Substitutions in a minibinder designed against a bacterial Smr domain-containing protein

The target is a bacterial Smr domain-containing protein, of which the sequence below may represent a single domain.

Target sequence: MKYKLPELDLHGIYHIEVPAKVNKFLEDNQDNLPVLIITGNSNRMITIVKETVKSKGLEMNVKSHYNLGSFVIS

Starting binder sequence: NVFEKFKGLALASSLRDLRRAIAKALMALERMAENEAKSEEDKERLMSLLQELYDAYTDIIKKYAKTMSIEELKKKIMESIEGILKEFEKILQ

A model of the two together, with the target as the first chain:
């Protein structure tokens, strides 16, 4: 089996729904950190996710400099 | 080298710092597997080892994070993954 973190893909999700979806995902995986959140390259989406992650006391880091739309949450 | 990616874990003094150190180590090992594997077969084996490492780590967190001290957790994690890291290192040689 290939290495794959638990993942939330936010493509196609309305921005107003994002905080609730992110909060639920992080709550469901609180013992399975790190996890991956895929935002795409929208600065607005990234900002919403970052604020939500920060409100949960977690850190958000881009997965790699080759993939700026995916973030590791720890 | 592979074990050096985990020196942040040795320095962690809180569960928050421990989780962040593990996340950074896992990202670094994934990058090593992608960039340094000598064959696709080796890369697939390294990714399998990363999955084993992640599962061993999260199992320890689920079972013990609420009852063990940070120092006990760090020791238990390293004991559990040492063999995985040795195999990872061997494949990259």
């Amino acid at each position: 089996m290939k290495y794959k973190l638990p993942e939330l893909d936010l493509h196609g999700i309305y921005h107003i729904e994002v905080p609730a979806k992110v909060n639920k995902f992080l709550e469901d995986n609180q013992d399975n950190l790190p996890v991956l959140i895929i935002t795409g390259n929208s600065n607005r989406m990234i900002t919403i996710v970052k604020e939500t992650v920060k409100s949960k006391g977690l850190e958000m880091n881009v997965k790699s400099h080759y993939n700026l739309g995916s973030f590791v949450i720890s | 080298n592979v074990f050096e990616k985990f020196k942040g874990l040795a320095l962690a003094s809180s569960l928050r710092d421990l989780r962040r150190a593990i996340a950074k180590a896992l990202m670094a090992l994934e990058r090593m597997a992608e960039n340094e594997a000598k064959s696709e077969e080796d890369k697939e084996r390294l990714m399998s080892l990363l999955q084993e490492l992640y599962d061993a780590y999260t199992d320890i967190i689920k079972k013990y994070a609420k009852t063990m001290s940070i120092e006990e957790l760090k020791k238990k994690i390293m004991e559990s993954i040492e063999g995985i890291l040795k195999e990872f290192e061997k494949i990259l040689q």

All structures are computed, and every statement about binding rests on a prediction of the interface rather than on a measurement.

The first mutant combines Glu30Thr and Tyr57Ser. In the starting binder, which serves as the parent sequence, Glu30 on helix 2 lies against target Tyr3 and forms a salt bridge with target Lys63, while Tyr57 on helix 3 only grazes target Leu33. If the pair is introduced, binding is predicted to weaken sharply. No reliable complex emerges. Threonine is too short and lacks the charge to replace the salt bridge, but Tyr57Ser may also contribute.

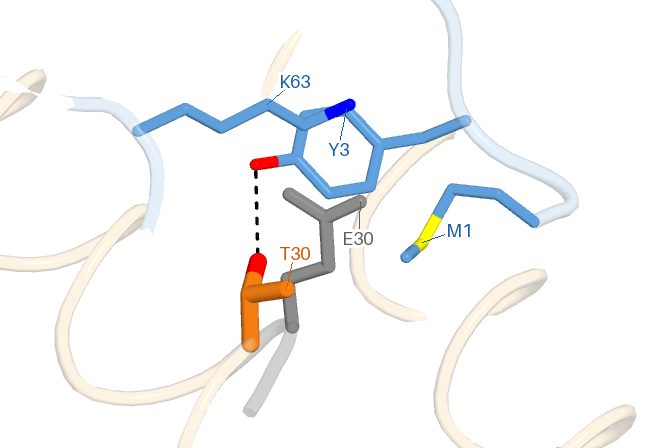
Glu30Thr beside target Met1, Tyr3 and Lys63, with the old side chain in gray, the new one in orange and target residues in blue. In every panel, a dashed line is a polar contact in that particular model; the text goes by what most predictions agree on, which may be fewer bonds.

Leu50Ala alters a binder residue on helix 3 that rests against target Tyr3. Adding it should make predicted binding much weaker. The binder has no dependable placement, probably because a methyl group cannot supply the hydrophobic surface that leucine offers the ring.

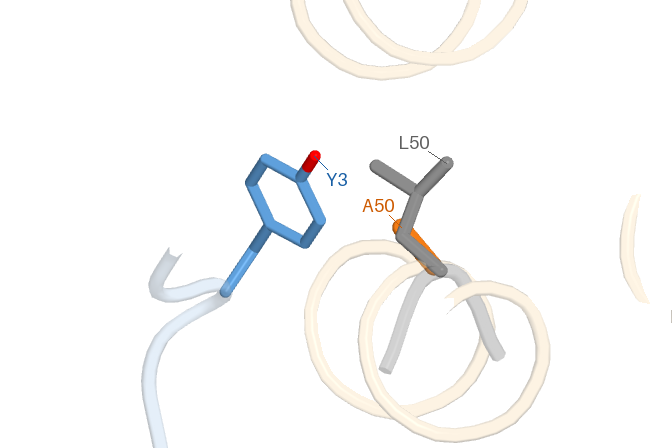
Leu50Ala beside target Tyr3.

Gln51Leu and Tyr54Ile both fall on helix 3. Binder Gln51 contacts target Tyr3 and hydrogen bonds to the Lys4 backbone. Binder Tyr54 lies against target Tyr3, Leu5, Pro6 and Pro34 and hydrogen bonds to the backbone of Asn32 and Pro34. Following these substitutions, the binder is predicted to bind far more weakly, with no well-defined complex. Neither new side chain can form hydrogen bonds, a plausible cause, although the two effects cannot be separated.

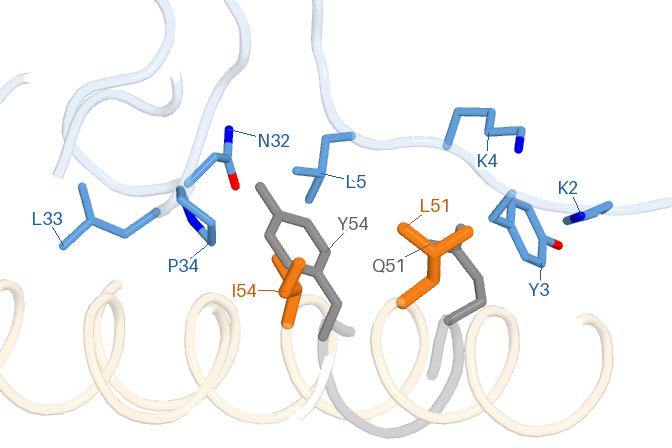
Gln51Leu and Tyr54Ile with target Lys2 to Leu5 and Asn32 to Pro34.

Met27Ile replaces a helix 2 residue that touches target Lys63 and Val72. This mutant is expected to bind much less avidly than the parent sequence. Ile27 keeps the Val72 contact but not the one with Lys63. A shorter, β-branched side chain may fit this surface less well than flexible methionine.

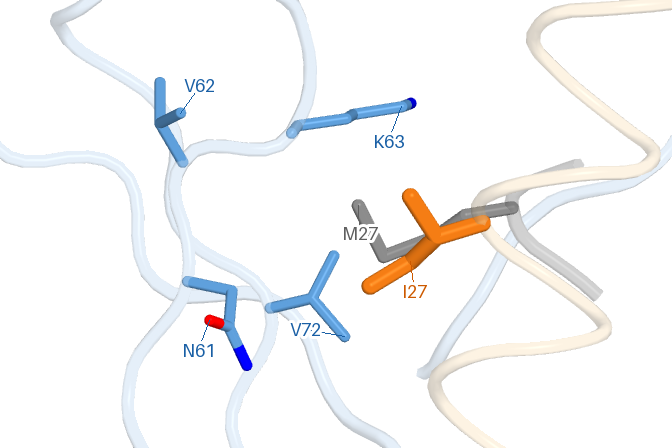
Met27Ile with target Asn61, Val62, Lys63 and Val72.

Tyr54Lys changes only the binder tyrosine that spans the target loops around Leu5 and Pro34. When it is introduced, predicted binding holds roughly steady, and the parent sequence is retained. Lys54 still contacts target Tyr3, Leu5 and Pro34, keeps the hydrogen bond to the Asn32 backbone and adds another to Asn32. The Pro6 contact and the Pro34 backbone bond disappear, as does the bond from binder Lys62 to Asn32. A long aliphatic stem with a donor at its tip can apparently stand in for tyrosine.

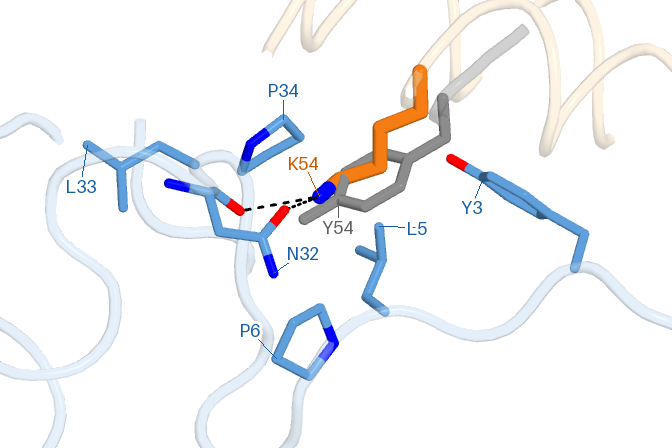
Tyr54Lys with target Tyr3, Leu5, Pro6, Asn32, Leu33 and Pro34.

Glu30Val acts alone on the binder glutamate that meets target Tyr3 and Lys63. With this substitution, modelled binding weakens greatly. No credible complex forms, which suggests that a short hydrophobic group cannot replace the reach and charge of glutamate.

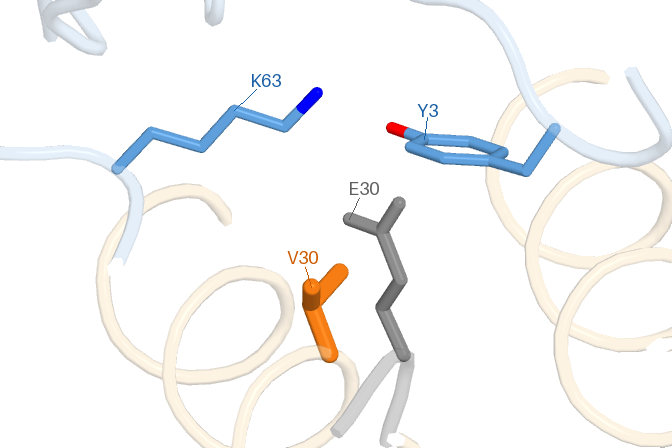
Glu30Val beside target Tyr3 and Lys63.

Leu50Tyr puts an aromatic ring where binder Leu50 meets target Tyr3. Adding it is expected to make binding much weaker. The arrangement of the chains becomes uncertain. As alanine also fares poorly, this position seems to depend on a close match of size and shape.

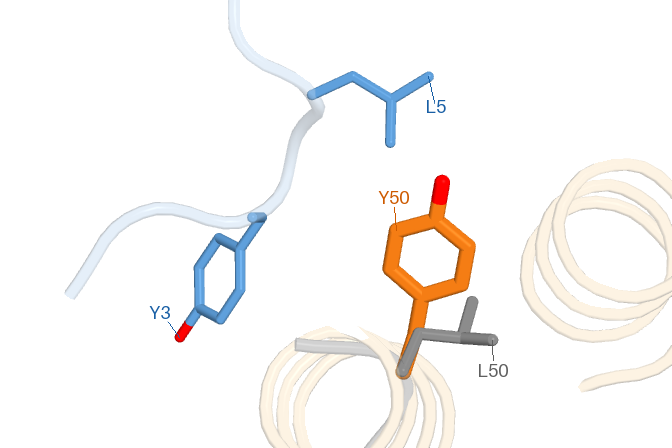
Leu50Tyr beside target Tyr3 and Leu5.

Ala23Val and Leu50Arg replace binder residues that contact target Pro34 and Tyr3, respectively. Following both substitutions, the binder is predicted to bind much more weakly and finds no reliable position. Valine may crowd Pro34, and arginine brings charge into a hydrophobic contact, so either could be responsible.

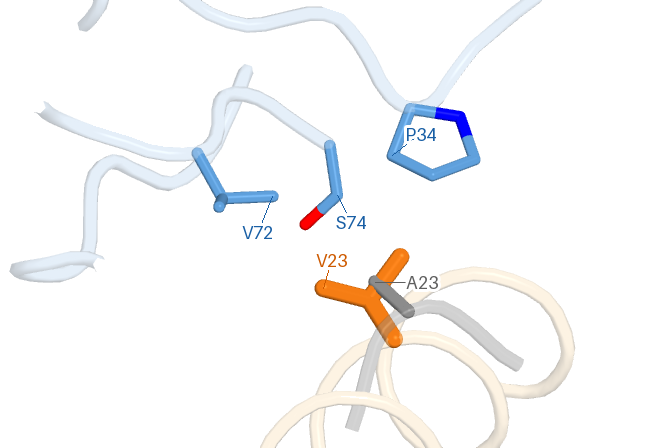
Ala23Val with target Pro34, Val72 and Ser74.

Gln51Met replaces the binder glutamine that touches target Tyr3 and bonds to the Lys4 backbone. This mutant is predicted to bind more avidly than the parent sequence, and it becomes the new parent. Met51 gives up the hydrogen bond, keeps Tyr3 and also reaches target Met1. Wider nonpolar contact with the target's N-terminal segment presumably outweighs the lost bond.

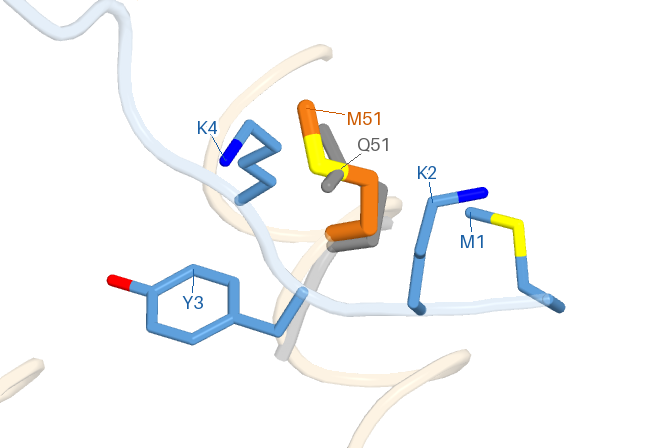
Gln51Met with target Met1, Lys2, Tyr3 and Lys4.

Leu50Tyr is now made alongside Met51, again replacing the leucine against target Tyr3. When it is introduced, predicted binding declines, though less steeply than before, and Leu50 stays. Tyr50 contacts target Leu5 instead of Tyr3. Binder Glu30 also loses Tyr3, while Met51 picks up target Lys4. The larger ring appears to disrupt the packing around Tyr3.

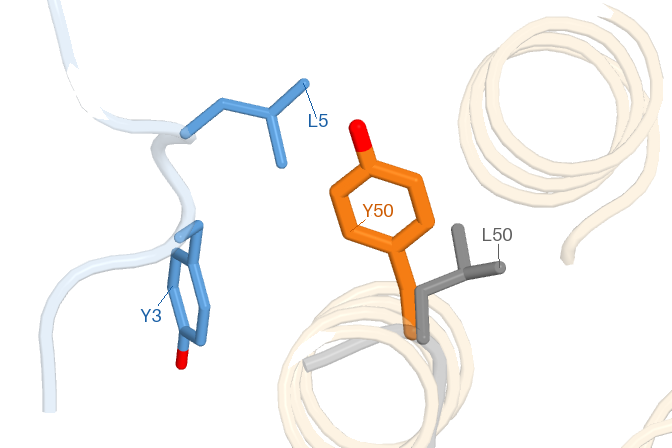
Leu50Tyr in the Met51 background, beside target Tyr3 and Leu5.

Glu30Arg reverses the charge of the binder residue that lies on target Tyr3 and pairs with Lys63. If it is introduced, binding is expected to weaken severely. No trustworthy complex is obtained. Arginine has ample length but would repel Lys63, so this result and the valine mutant together point to a need for negative charge.

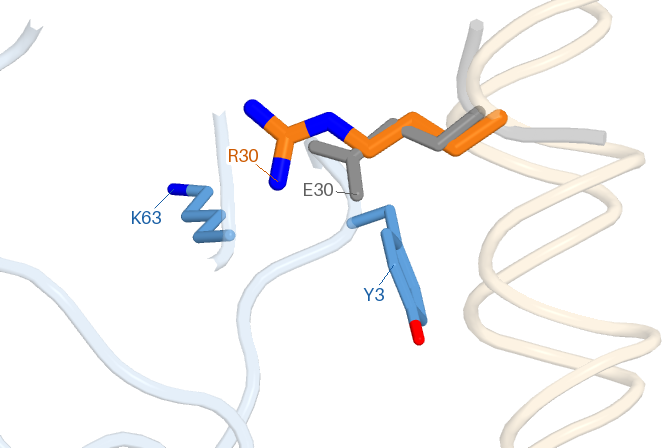
Glu30Arg beside target Tyr3 and Lys63.

Met47Phe and Tyr57Arg change helix 3, where Met47 rests on target Tyr3 and Tyr57 brushes target Leu33. Adding them should make computed binding far weaker. The binder has no settled placement. A rigid ring might crowd Tyr3, or the loss of Tyr57 might disturb the binder's own packing, but the contacts cannot decide between these.

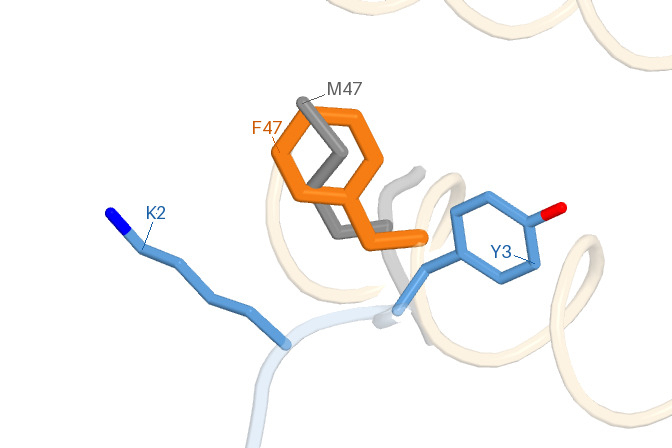
Met47Phe beside target Lys2 and Tyr3.

Arg19Ile and Ala23Val alter helix 2 residues that touch target Leu33 and Pro34, respectively. Following these substitutions, the binder is predicted to bind far more weakly, again without a reliable complex. Both mutants containing Val23 fare badly, consistent with limited room beside Pro34, but valine is never tested alone.

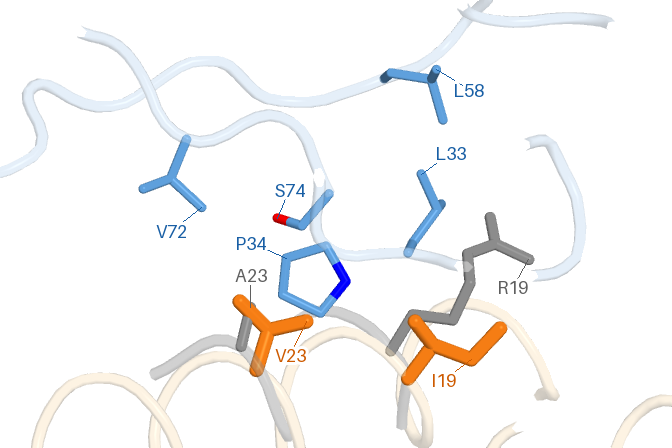
Arg19Ile and Ala23Val with target Leu33, Pro34, Leu58, Val72 and Ser74.

Asp55Asn, on helix 3, and Lys66Arg, in a binder loop, replace residues with no consistent target contact. This mutant is expected to bind more avidly than the parent sequence, and both substitutions are carried forward. Arg66 forms a salt bridge with target Asp31, Asn55 lightly touches target Met1, and binder Met51 gains target Lys2. The salt bridge is an attractive explanation, but removing an acid near the lysine-rich N-terminal segment changes the local electrostatics too, and neither substitution is isolated.

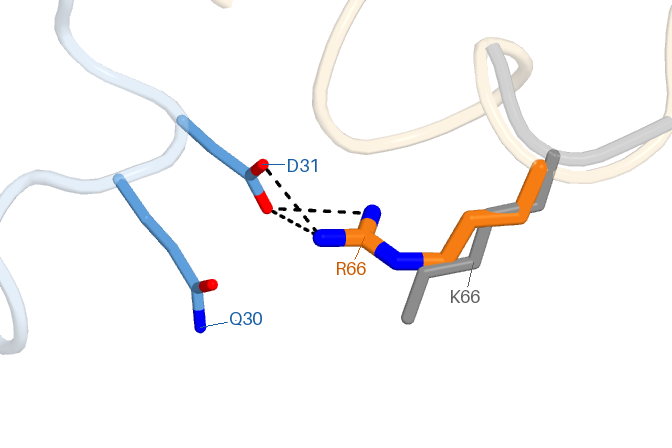
Lys66Arg beside target Gln30 and Asp31.

Arg20Lys changes a helix 2 residue that lies against target Glu59 and forms a salt bridge with it. When it is introduced, modelled binding stays about level, and the parent sequence keeps Arg20. Lysine preserves both the packing and the salt bridge, so either long cation seems adequate.

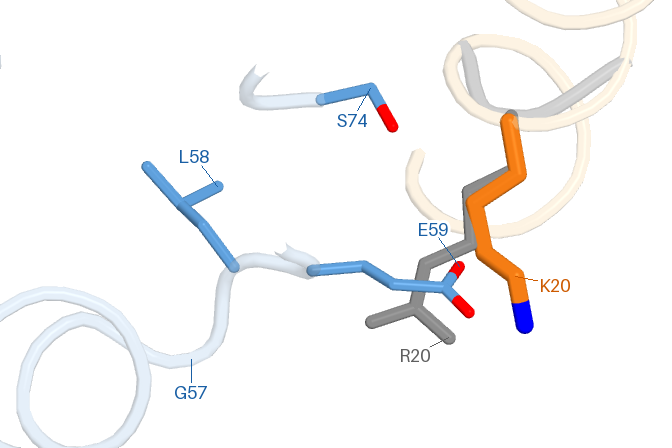
Arg20Lys with target Gly57, Leu58, Glu59 and Ser74.

Ile22Phe enlarges a helix 2 residue that has no persistent contact with the target. If it is introduced, binding is predicted to improve, and the substitution is kept. Phe22 reaches target Pro34, and binder Leu26 gains target Leu5, while binder Ser48 loses target Met1. Aromatic rings pack well against proline, and this one probably extends the hydrophobic center of the interface.

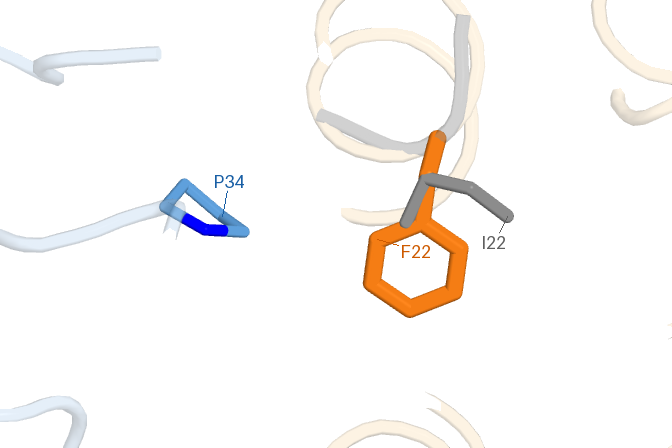
Ile22Phe beside target Pro34.

The best design overall carries Ile22Phe, Gln51Met, Asp55Asn and Lys66Arg. Its interface is modelled with confidence, and it is predicted to bind far better than the starting binder.

Final binder sequence: NVFEKFKGLALASSLRDLRRAFAKALMALERMAENEAKSEEDKERLMSLLMELYNAYTDIIKKYARTMSIEELKKKIMESIEGILKEFEKILQ

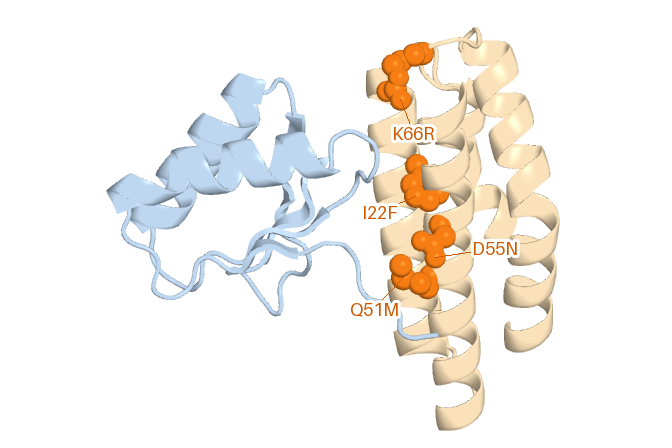
The final complex, with the target in pale blue, the binder in pale orange and side chains that differ from the start as orange spheres.

For this target, the predictions favor close nonpolar packing around Tyr3, Leu5 and Pro34. Binder Met47, Leu50 and Met51 cover Tyr3, with leucine preferred at position 50 and methionine at position 51 extending along the N-terminal segment. Phe22 and Ala23 meet target Pro34, Leu26 meets Leu5, and Met27 rests on Val72. Position 54 accepts tyrosine or lysine, both long and able to donate a hydrogen bond to the target's Asn32 backbone.

Around this center, the predictions favor complementary charges: binder Glu30 against target Lys63, arginine or lysine at position 20 against Glu59, and Arg66 against Asp31, the last supported only in combination with Asn55. They disfavor valine or arginine at position 30, alanine or tyrosine at position 50, and isoleucine at position 27. Ile19, Val23, Thr30, Phe47, Arg50, Leu51, Ile54, Ser57 and Arg57 warrant caution, although each appears only in double mutants and its own effect is unresolved.